The target is a helix-turn-helix ArsR-type domain protein from Candidatus Pacearchaeota. Its binding site spans several helices and an aromatic-rich loop, and the binder is an antibody Fv.

Target sequence: MKNDNEMNKSLFLEQLGDTPQLRVLDFLIDNHFFDFPITAIAKGSFVSYNSLRKFFPSMINSGVVAITRRIGKSDYYRLNINHLFVKNLMRLDWSLALSGGKNNSTDEIPVLA

Starting design: VH: QVQLLESGAVLARPGTSVKISCKASGFTFTSYQMHWVKQRPGQGLEWIGGNNPLLGVTMYDPKFQGRVTITADTSTSTVFMELSSLRSEDTAVYYCARLSRIYLDYWGQGTLVTVSS VL: DIQMTQSPSSLSASVGDRVTITCKASQDIINYFSWYQQKPEKAPKSLIYYTKRLEDGVPSRFSGSGSGTDYTLTISSLQPEDFATYYCLQYYEPSWTFGGGTKVEIK

Predicted complex (target, then binder):
Amino acid sequence: MKNDNEMNKSLFLEQLGDTPQLRVLDFLIDNHFFDFPITAIAKGSFVSYNSLRKFFPSMINSGVVAITRRIGKSDYYRLNINHLFVKNLMRLDWSLALSGGKNNSTDEIPVLA
Amino acid sequence: QVQLLESGAVLARPGTSVKISCKASGFTFTSYQMHWVKQRPGQGLEWIGGNNPLLGVTMYDPKFQGRVTITADTSTSTVFMELSSLRSEDTAVYYCARLSRIYLDYWGQGTLVTVSS
Amino acid sequence: DIQMTQSPSSLSASVGDRVTITCKASQDIINYFSWYQQKPEKAPKSLIYYTKRLEDGVPSRFSGSGSGTDYTLTISSLQPEDFATYYCLQYYEPSWTFGGGTKVEIK
């Protein structure tokens, strides 16, 4: 039996930091195909709804997240993959995943001078 | 040790429904998206849709919207695909596949669905 | 929708030949791209992911390259076990699209 609720960190969070805003971005990148109501984003990113409400409007206003549909009083949101910042963040995530894989099977670790 | 085991071949009549399953083992089921891919005899691969089991959300190719339902049961680590109003062009092998953050890394063995009168 | 144009649809080659298969996307997919190999009556298996990273156990004669809209799979010296159908996939934007496939046959 193990202690509960330990979150596995992606390379994205490991390298950039584990903050509520970065948790939301990590979740949205990993799930960029889907749209979600805000409550599902909070659940999937392991960020409290109250915390998410503090910064999510700025993500909408900057165009990082876009409304995709409105059903009744609920708005659904998706990562805006056409936004230049989002594209570059996705490229960064891709680059981290590539560098973290086992394709360095020659067992060389990068060394800086 | 990652394994995706699909349900057995199905023979169905036109206009009926089929529900096939994909049981996952060897990994934390809710940490990965599960996707379904169609392949008609002698033809290429076609994406049907995918599911996030943690949140119970789905996405479908518009060609299948309204006829396909993808669900997941986290207690049994199983994803399902139900296809309704079957037609002859639905005769195909249906694969489930796991999406890691980086690619479709594990595939089920395929389920042959045959639709004949 | 992003279209994936894979070419050629089939080719005949001899053991030892260099084989090149291309996929062209109708828009930038920023390397959200992978290659799959399928042998008759088998499930597809991953060959290359993130455009160029080889899956474990894939021989080094396979290589992937590309960026933006243009992506290439190369087999530097074709072997008997490489006769198969190859598919590309973009998963940048739904609906996800596979290329039409390239059947590699022995000459």
């Amino acid at each position: 039996m193990k202690n509960d609720n330990e979150m596995n960190k992606s390379l994205f969070l490991e390298q950039l930091g584990d903050t509520p805003q970065l948790r939301v971005l990590d979740f949205l990148i990993d799930n960029h195909f889907f749209d979600f109501p805000i409550t599902a984003i909070a659940k999937g990113s392991f960020v409290s709804y109250n915390s998410l409400r503090k910064f999510f409007p700025s993500m909408i206003n900057s165009g990082v997240v876009a409304i995709t549909r409105r059903i009744g009083k609920s708005d659904y949101y998706r990562l805006n993959i056409n936004h230049l910042f989002v594209k570059n963040l996705m490229r960064l995530d891709w680059s981290l995943a590539l560098s973290g894989g086992k394709n360095n099977s020659t067992d060389e670790i990068p060394v800086l001078a | 040790q990652v394994q995706l085991l699909e349900s057995g071949a199905v023979l169905a009549r036109p206009g009926t429904s089929v529900k096939i399953s994909c049981k996952a083992s060897g990994f934390t089921f809710t940490s990965y998206q599960m996707h379904w891919v169609k392949q008609r005899p002698g033809q290429g691969l076609e994406w049907i849709g995918g599911n996030n089991p943690l949140l119970g959300v789905t996405m479908y190719d518009p060609k299948f919207q309204g006829r396909v339902t993808i669900t997941a049961d986290t207690s049994t680590s199983t994803v399902f695909m139900e296809l309704s109003s079957l037609r002859s062009e639905d005769t195909a092998v249906y694969y489930c596949a796991r999406l890691s953050r980086i690619y479709l890394d594990y595939w089920g063995q395929g389920t042959l669905v045959t639709v004949s009168s | 929708d992003i279209q994936m144009t894979q070419s050629p649809s089939s080719l005949s080659a001899s053991v030892g030949d260099r084989v090149t298969i291309t996929c062209k996307a109708s828009q930038d997919i920023i390397n959200y791209f992978s290659w799959y190999q399928q042998k008759p009556e088998k499930a597809p298996k991953s060959l290359i992911y993130y455009t160029k990273r080889l899956e474990d156990g894939v021989p080094s004669r396979f290589s992937g390259s590309g960026s933006g809209t243009d992506y290439t799979l190369t087999i530097s010296s074709l072997q008997p076990e490489d006769f198969a159908t190859y598919y590309c996939l973009q998963y940048y934007e739904p609906s996800w699209t596979f290329g039409g496939g390239t059947k590699v046959e022995i000459k």

All structures and binding effects here are predicted by computation, not measured in a laboratory. Binder residues are marked HC (heavy chain) or LC (light chain) and numbered sequentially along each chain; unmarked residues are the target's. Each mutant is built from and compared with the incumbent, the best design so far.

Is binding worse or better with serine in place of LC Asn31, valine in place of LC Tyr32 and glycine in place of LC Tyr92? Far worse, by prediction. Serine loses Trp94, valine trades His32 and Met90 for Trp94, and glycine gives up hydrogen bonds to His32 and Ile81. The pose shifts, perhaps because smaller residues cannot brace it.

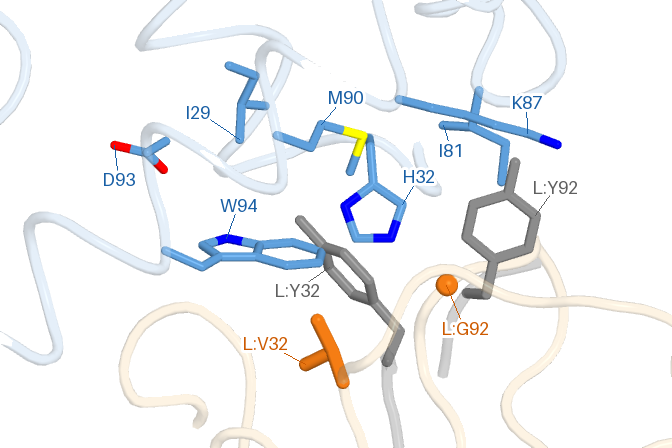
Glycine at LC 92 and valine at LC 32 near His32, Ile81, Met90 and Trp94, with old side chains gray, new ones orange and target residues blue. Each close-up shows one of several predicted models, with close polar atoms joined by dashes; the text follows the consensus of the predictions, so the two can differ.

Are asparagine in place of HC Gly50 and glutamate in place of HC Asn52 beneficial, detrimental or neutral? Strongly detrimental, as modelled. Both rest against Phe34, but hydrogen bonds from HC 52 to Asn31 and HC Gln33 to Asp30 disappear. Crowding or charge beside the ring may be responsible.

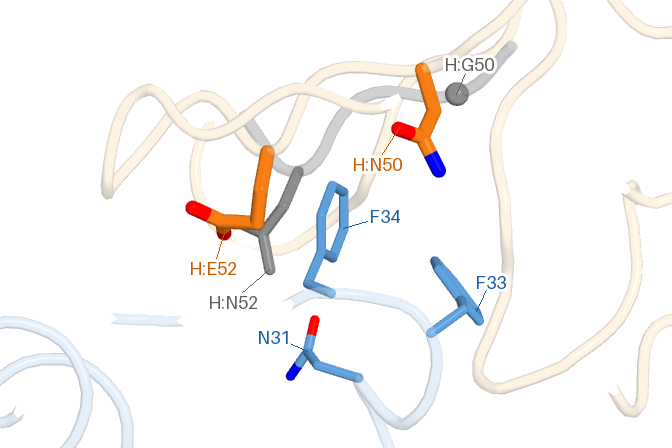
Glutamate at HC 52 and asparagine at HC 50 near Asn31 and Phe34.

Do glutamate in place of LC Asn31 and tyrosine in place of LC Lys52 hold the target more firmly? No, about as firmly, the prediction says. LC 31 still touches Trp94 but loses its backbone hydrogen bond there; tyrosine's new contact with Trp94 may compensate. The incumbent stays.

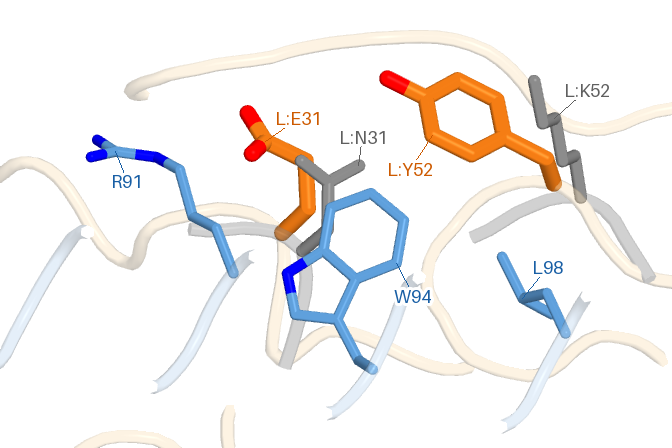
Tyrosine at LC 52 and glutamate at LC 31 near Trp94 and Leu98.

Is binding increased, decreased or unchanged by isoleucine in place of LC Tyr32, lysine in place of LC Tyr92 and valine in place of LC Pro94? Predicted binding is decreased. Both tyrosine contacts with Met90 vanish, as does the hydrogen bond to Ile81, and valine only grazes Phe33. Thinner hydrophobic packing is a plausible cause.

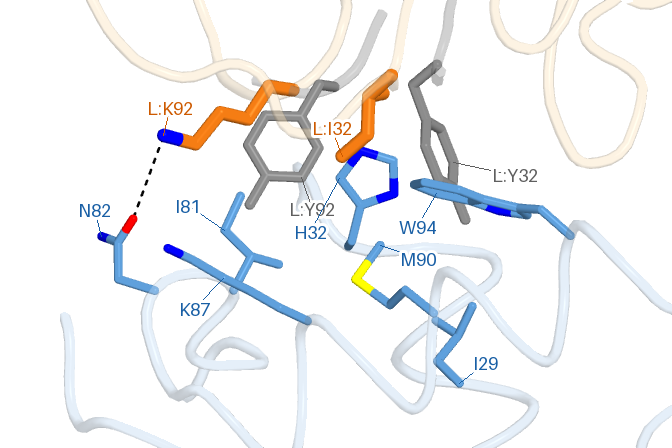
Lysine at LC 92 and isoleucine at LC 32 near His32, Ile81 and Met90.

True or false: phenylalanine in place of HC Asn51 and isoleucine in place of LC Asn31 weaken binding. True, as computed. HC 51 remains peripheral. Isoleucine touches Trp94 without the backbone hydrogen bond, but so does the tolerated glutamate, so the contacts leave the decline unexplained.

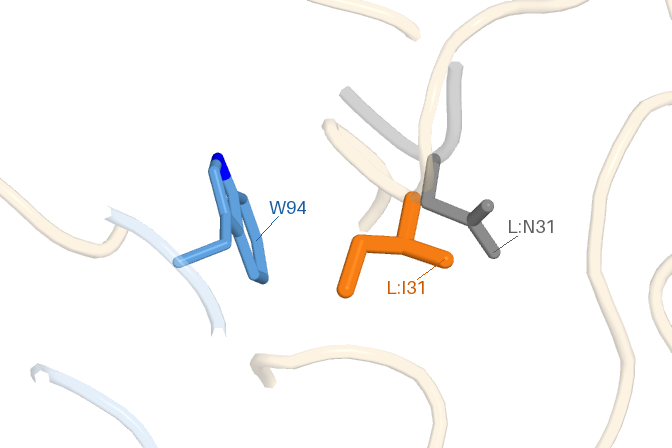
Isoleucine at LC 31 near Trp94.

Is binding worse or better with asparagine in place of HC Ser100 and histidine in place of HC Ile102? Better, by prediction, and this mutant becomes the incumbent. HC 100 still makes no lasting contact, histidine brushes Asp93 as well as Ala97, and HC Met59 reaches Phe33. These small changes offer no clear explanation.

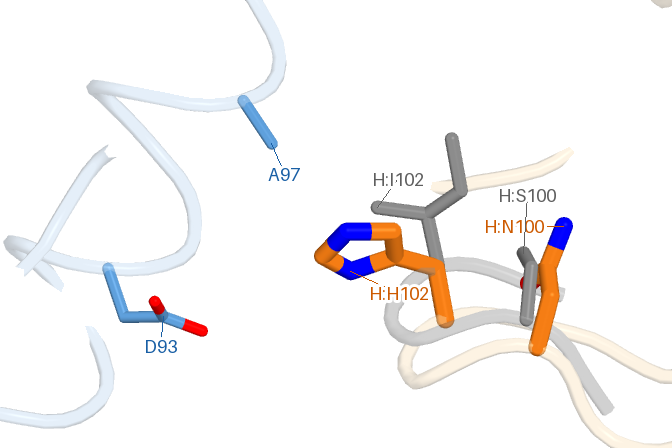
Histidine at HC 102 and asparagine at HC 100 near Asp93 and Ala97.

Which label fits asparagine in place of HC Gln33, leucine in place of LC Tyr91 and aspartate in place of LC Glu93: beneficial, detrimental or neutral? Beneficial, as modelled, so all three edits carry forward. Asparagine keeps Asn31 and Phe34 but releases Asp30 and Phe33, leucine retains the backbone bond to His32, and aspartate withdraws from Ile81. HC Leu99 now meets Phe33 and HC His102 meets Ile29, suggesting that smaller side chains let neighbours settle closer.

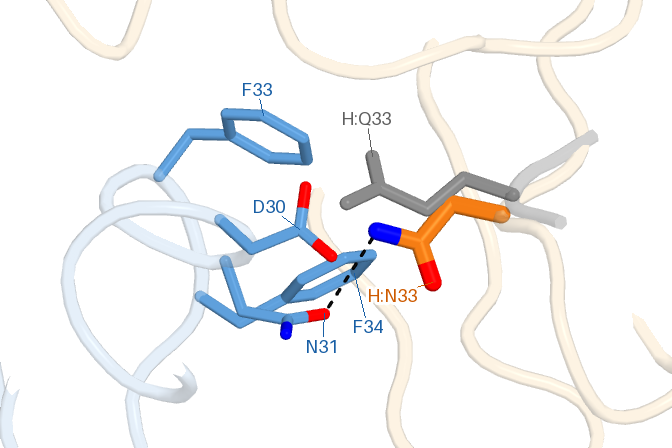
Asparagine at HC 33 near Asp30, Asn31, Phe33 and Phe34.

Do lysine in place of HC Leu54, methionine in place of LC Lys52 and methionine in place of LC Tyr92 tighten binding? No, predicted binding is less firm. HC 54 stays marginal and LC 52 keeps Leu98. Methionine at LC 92 adds Lys87 but lacks the hydroxyl to bond with Ile81's backbone, a possible cost.

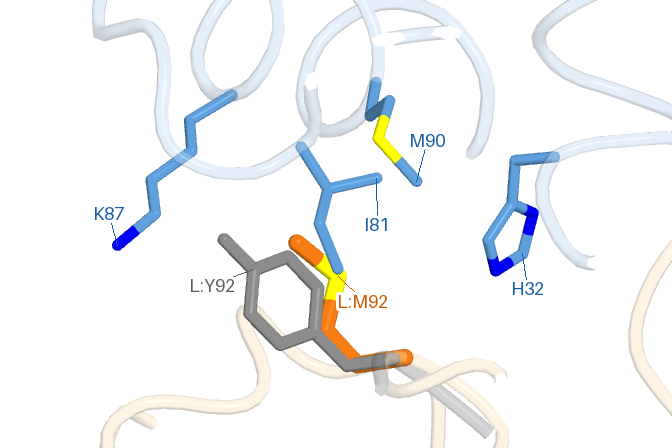
Methionine at LC 92 near His32, Ile81, Lys87 and Met90.

Classify binding with aspartate in place of LC Ile30, tryptophan in place of LC Tyr92 and leucine in place of LC Trp96: increased, decreased or unchanged? Essentially unchanged, as computed, so the incumbent stays. Aspartate takes over LC Asp28's salt bridge to Arg91 and bonds to Trp94 through its backbone, while leucine keeps Phe33. Tryptophan adds Lys87 but loses the Ile81 bond; gains and losses may cancel.

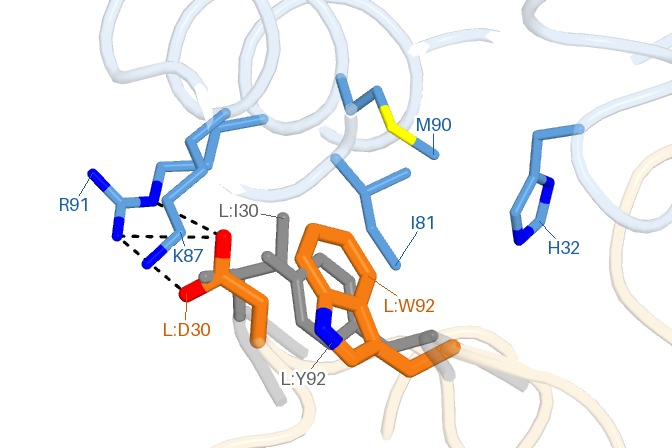
Tryptophan at LC 92 and aspartate at LC 30 near Ile81, Lys87 and Arg91.

True or false: leucine in place of HC Val57, arginine in place of LC Asn31 and aspartate in place of LC Tyr50 weaken binding. True, and the predicted drop is large. Leucine loses Phe34, aspartate loses Ala97 and Leu98, and both LC backbone bonds to Trp94 go, along with HC Arg101's bridge to Asp26. New salt bridges to Asp107 and Glu108 apparently cannot compensate.

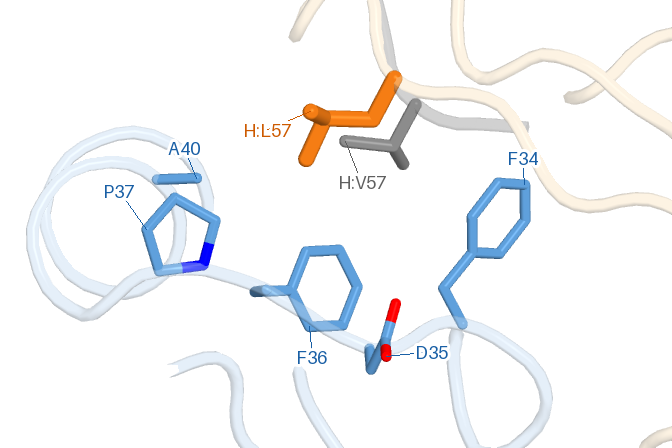
Leucine at HC 57 near Phe34 and Phe36.

Is binding worse or better with histidine in place of HC Asn33, glutamate in place of HC Leu55 and phenylalanine in place of LC Asn31? Far worse, as modelled. Histidine and phenylalanine preserve the old contacts, although LC Tyr32 leaves Trp94. Glutamate loses Lys43 and bonds to Gly44's backbone, but its charge beside Phe27 and Phe36 is probably unfavourable.

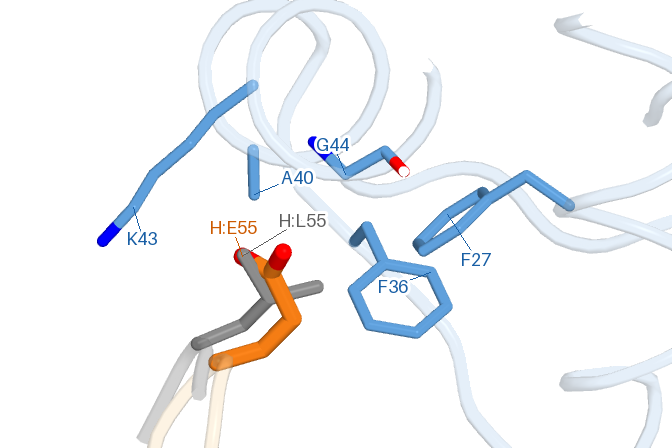
Glutamate at HC 55 near Phe27, Phe36, Lys43 and Gly44.

Are lysine in place of HC Arg101 and tryptophan in place of LC Tyr92 beneficial, detrimental or neutral? Detrimental, by prediction. Arginine's broad charged tip bridges Asp26 and Asp93, whereas lysine pairs only with Asp30. Tryptophan again forfeits the Ile81 bond, so either edit could contribute.

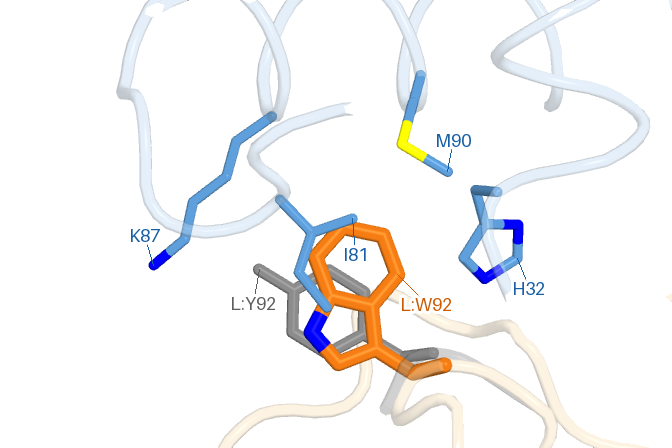
Tryptophan at LC 92 near His32, Ile81, Lys87 and Met90.

Is the target held more firmly with histidine in place of HC Thr58, isoleucine in place of HC Leu99 and leucine in place of LC Pro94? No, computed binding is about as firm, and the incumbent remains. HC 58 stays peripheral and isoleucine loses Phe33, while leucine keeps Phe33 and adds Arg78, perhaps an even exchange.

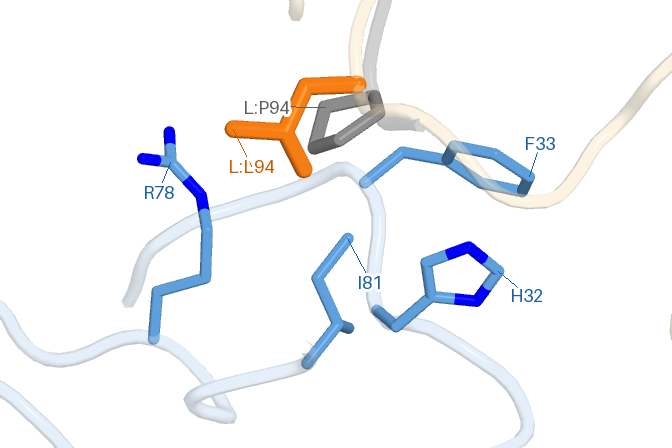
Leucine at LC 94 near Phe33 and Arg78.

Do valine in place of HC Asn52, isoleucine in place of HC Val57 and tryptophan in place of LC Lys52 leave binding increased, decreased or unchanged? Roughly unchanged, as predicted, so none is kept. Valine swaps the Asn31 bond for contact with Phe36, and isoleucine loses Phe34. Tryptophan extends beyond Leu98 to Trp94, Ser105 and Pro110, possibly offsetting those losses.

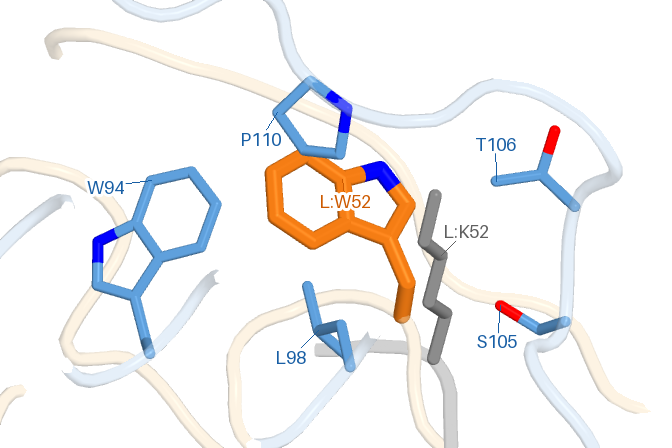
Tryptophan at LC 52 near Trp94, Leu98, Ser105 and Pro110.

True or false: phenylalanine in place of HC Arg101, phenylalanine in place of LC Tyr32 and serine in place of LC Lys52 weaken binding. True, as modelled. HC 101 trades its salt bridges for contact with Ala97, LC 32 loses its bond to Met90's backbone, and serine leaves Leu98. An uncharged ring likely suits the acidic patch poorly.

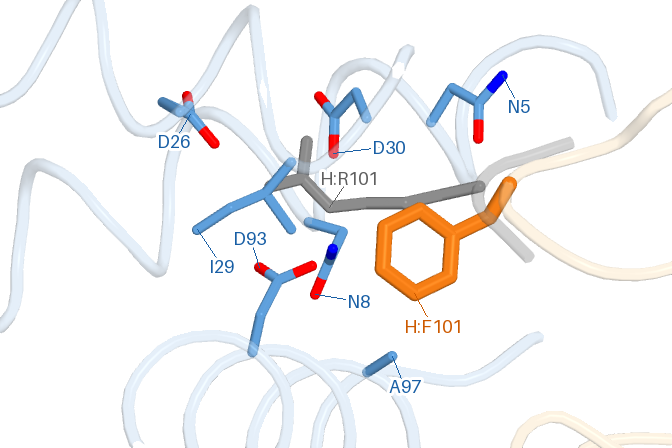
Phenylalanine at HC 101 near Asp26, Asp30, Asp93 and Ala97.

Is binding worse or better with histidine in place of LC Arg53 and tryptophan in place of LC Tyr92? Worse, by prediction. Histidine settles against Leu98, which arginine only skims, but tryptophan loses the Ile81 bond and HC His102 loses its bond to Asp93. Added packing seemingly fails to repay them.

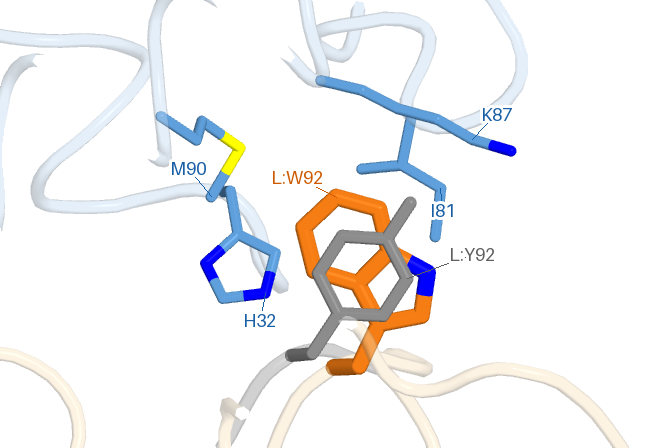
Tryptophan at LC 92 near His32, Ile81, Lys87 and Met90.

The best design is therefore the incumbent carrying HC Asn33, HC Asn100, HC His102, LC Leu91 and LC Asp93. It is predicted to bind better than the start, with a confidently modelled interface.

Final design: VH: QVQLLESGAVLARPGTSVKISCKASGFTFTSYNMHWVKQRPGQGLEWIGGNNPLLGVTMYDPKFQGRVTITADTSTSTVFMELSSLRSEDTAVYYCARLNRHYLDYWGQGTLVTVSS VL: DIQMTQSPSSLSASVGDRVTITCKASQDIINYFSWYQQKPEKAPKSLIYYTKRLEDGVPSRFSGSGSGTDYTLTISSLQPEDFATYYCLQLYDPSWTFGGGTKVEIK

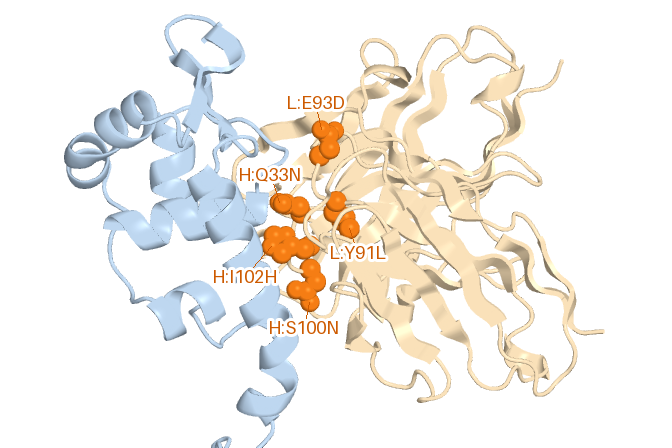
The final complex, with the target pale blue, the binder pale orange and side chains that differ from the start as orange spheres.

Because edits came in groups, lessons about single positions are inferences. The predictions favour hydrophobic cover for Phe27, Phe33, Phe34 and Phe36, supplied by HC Leu55, HC Val57 and their neighbours, with a compact polar residue at HC 33 bonding to Asn31. Among the acidic residues, they favour arginine at HC 101 bridging Asp26 and Asp93, with histidine beside it at HC 102. They also favour tyrosines at LC 32, 50 and 92, which cover Ile81, Met90, Trp94 and Leu98 while forming hydrogen bonds. Best avoided are shrinking those tyrosines, replacing HC Arg101, and putting glutamate at HC 52 or 55, beside the target's phenylalanines.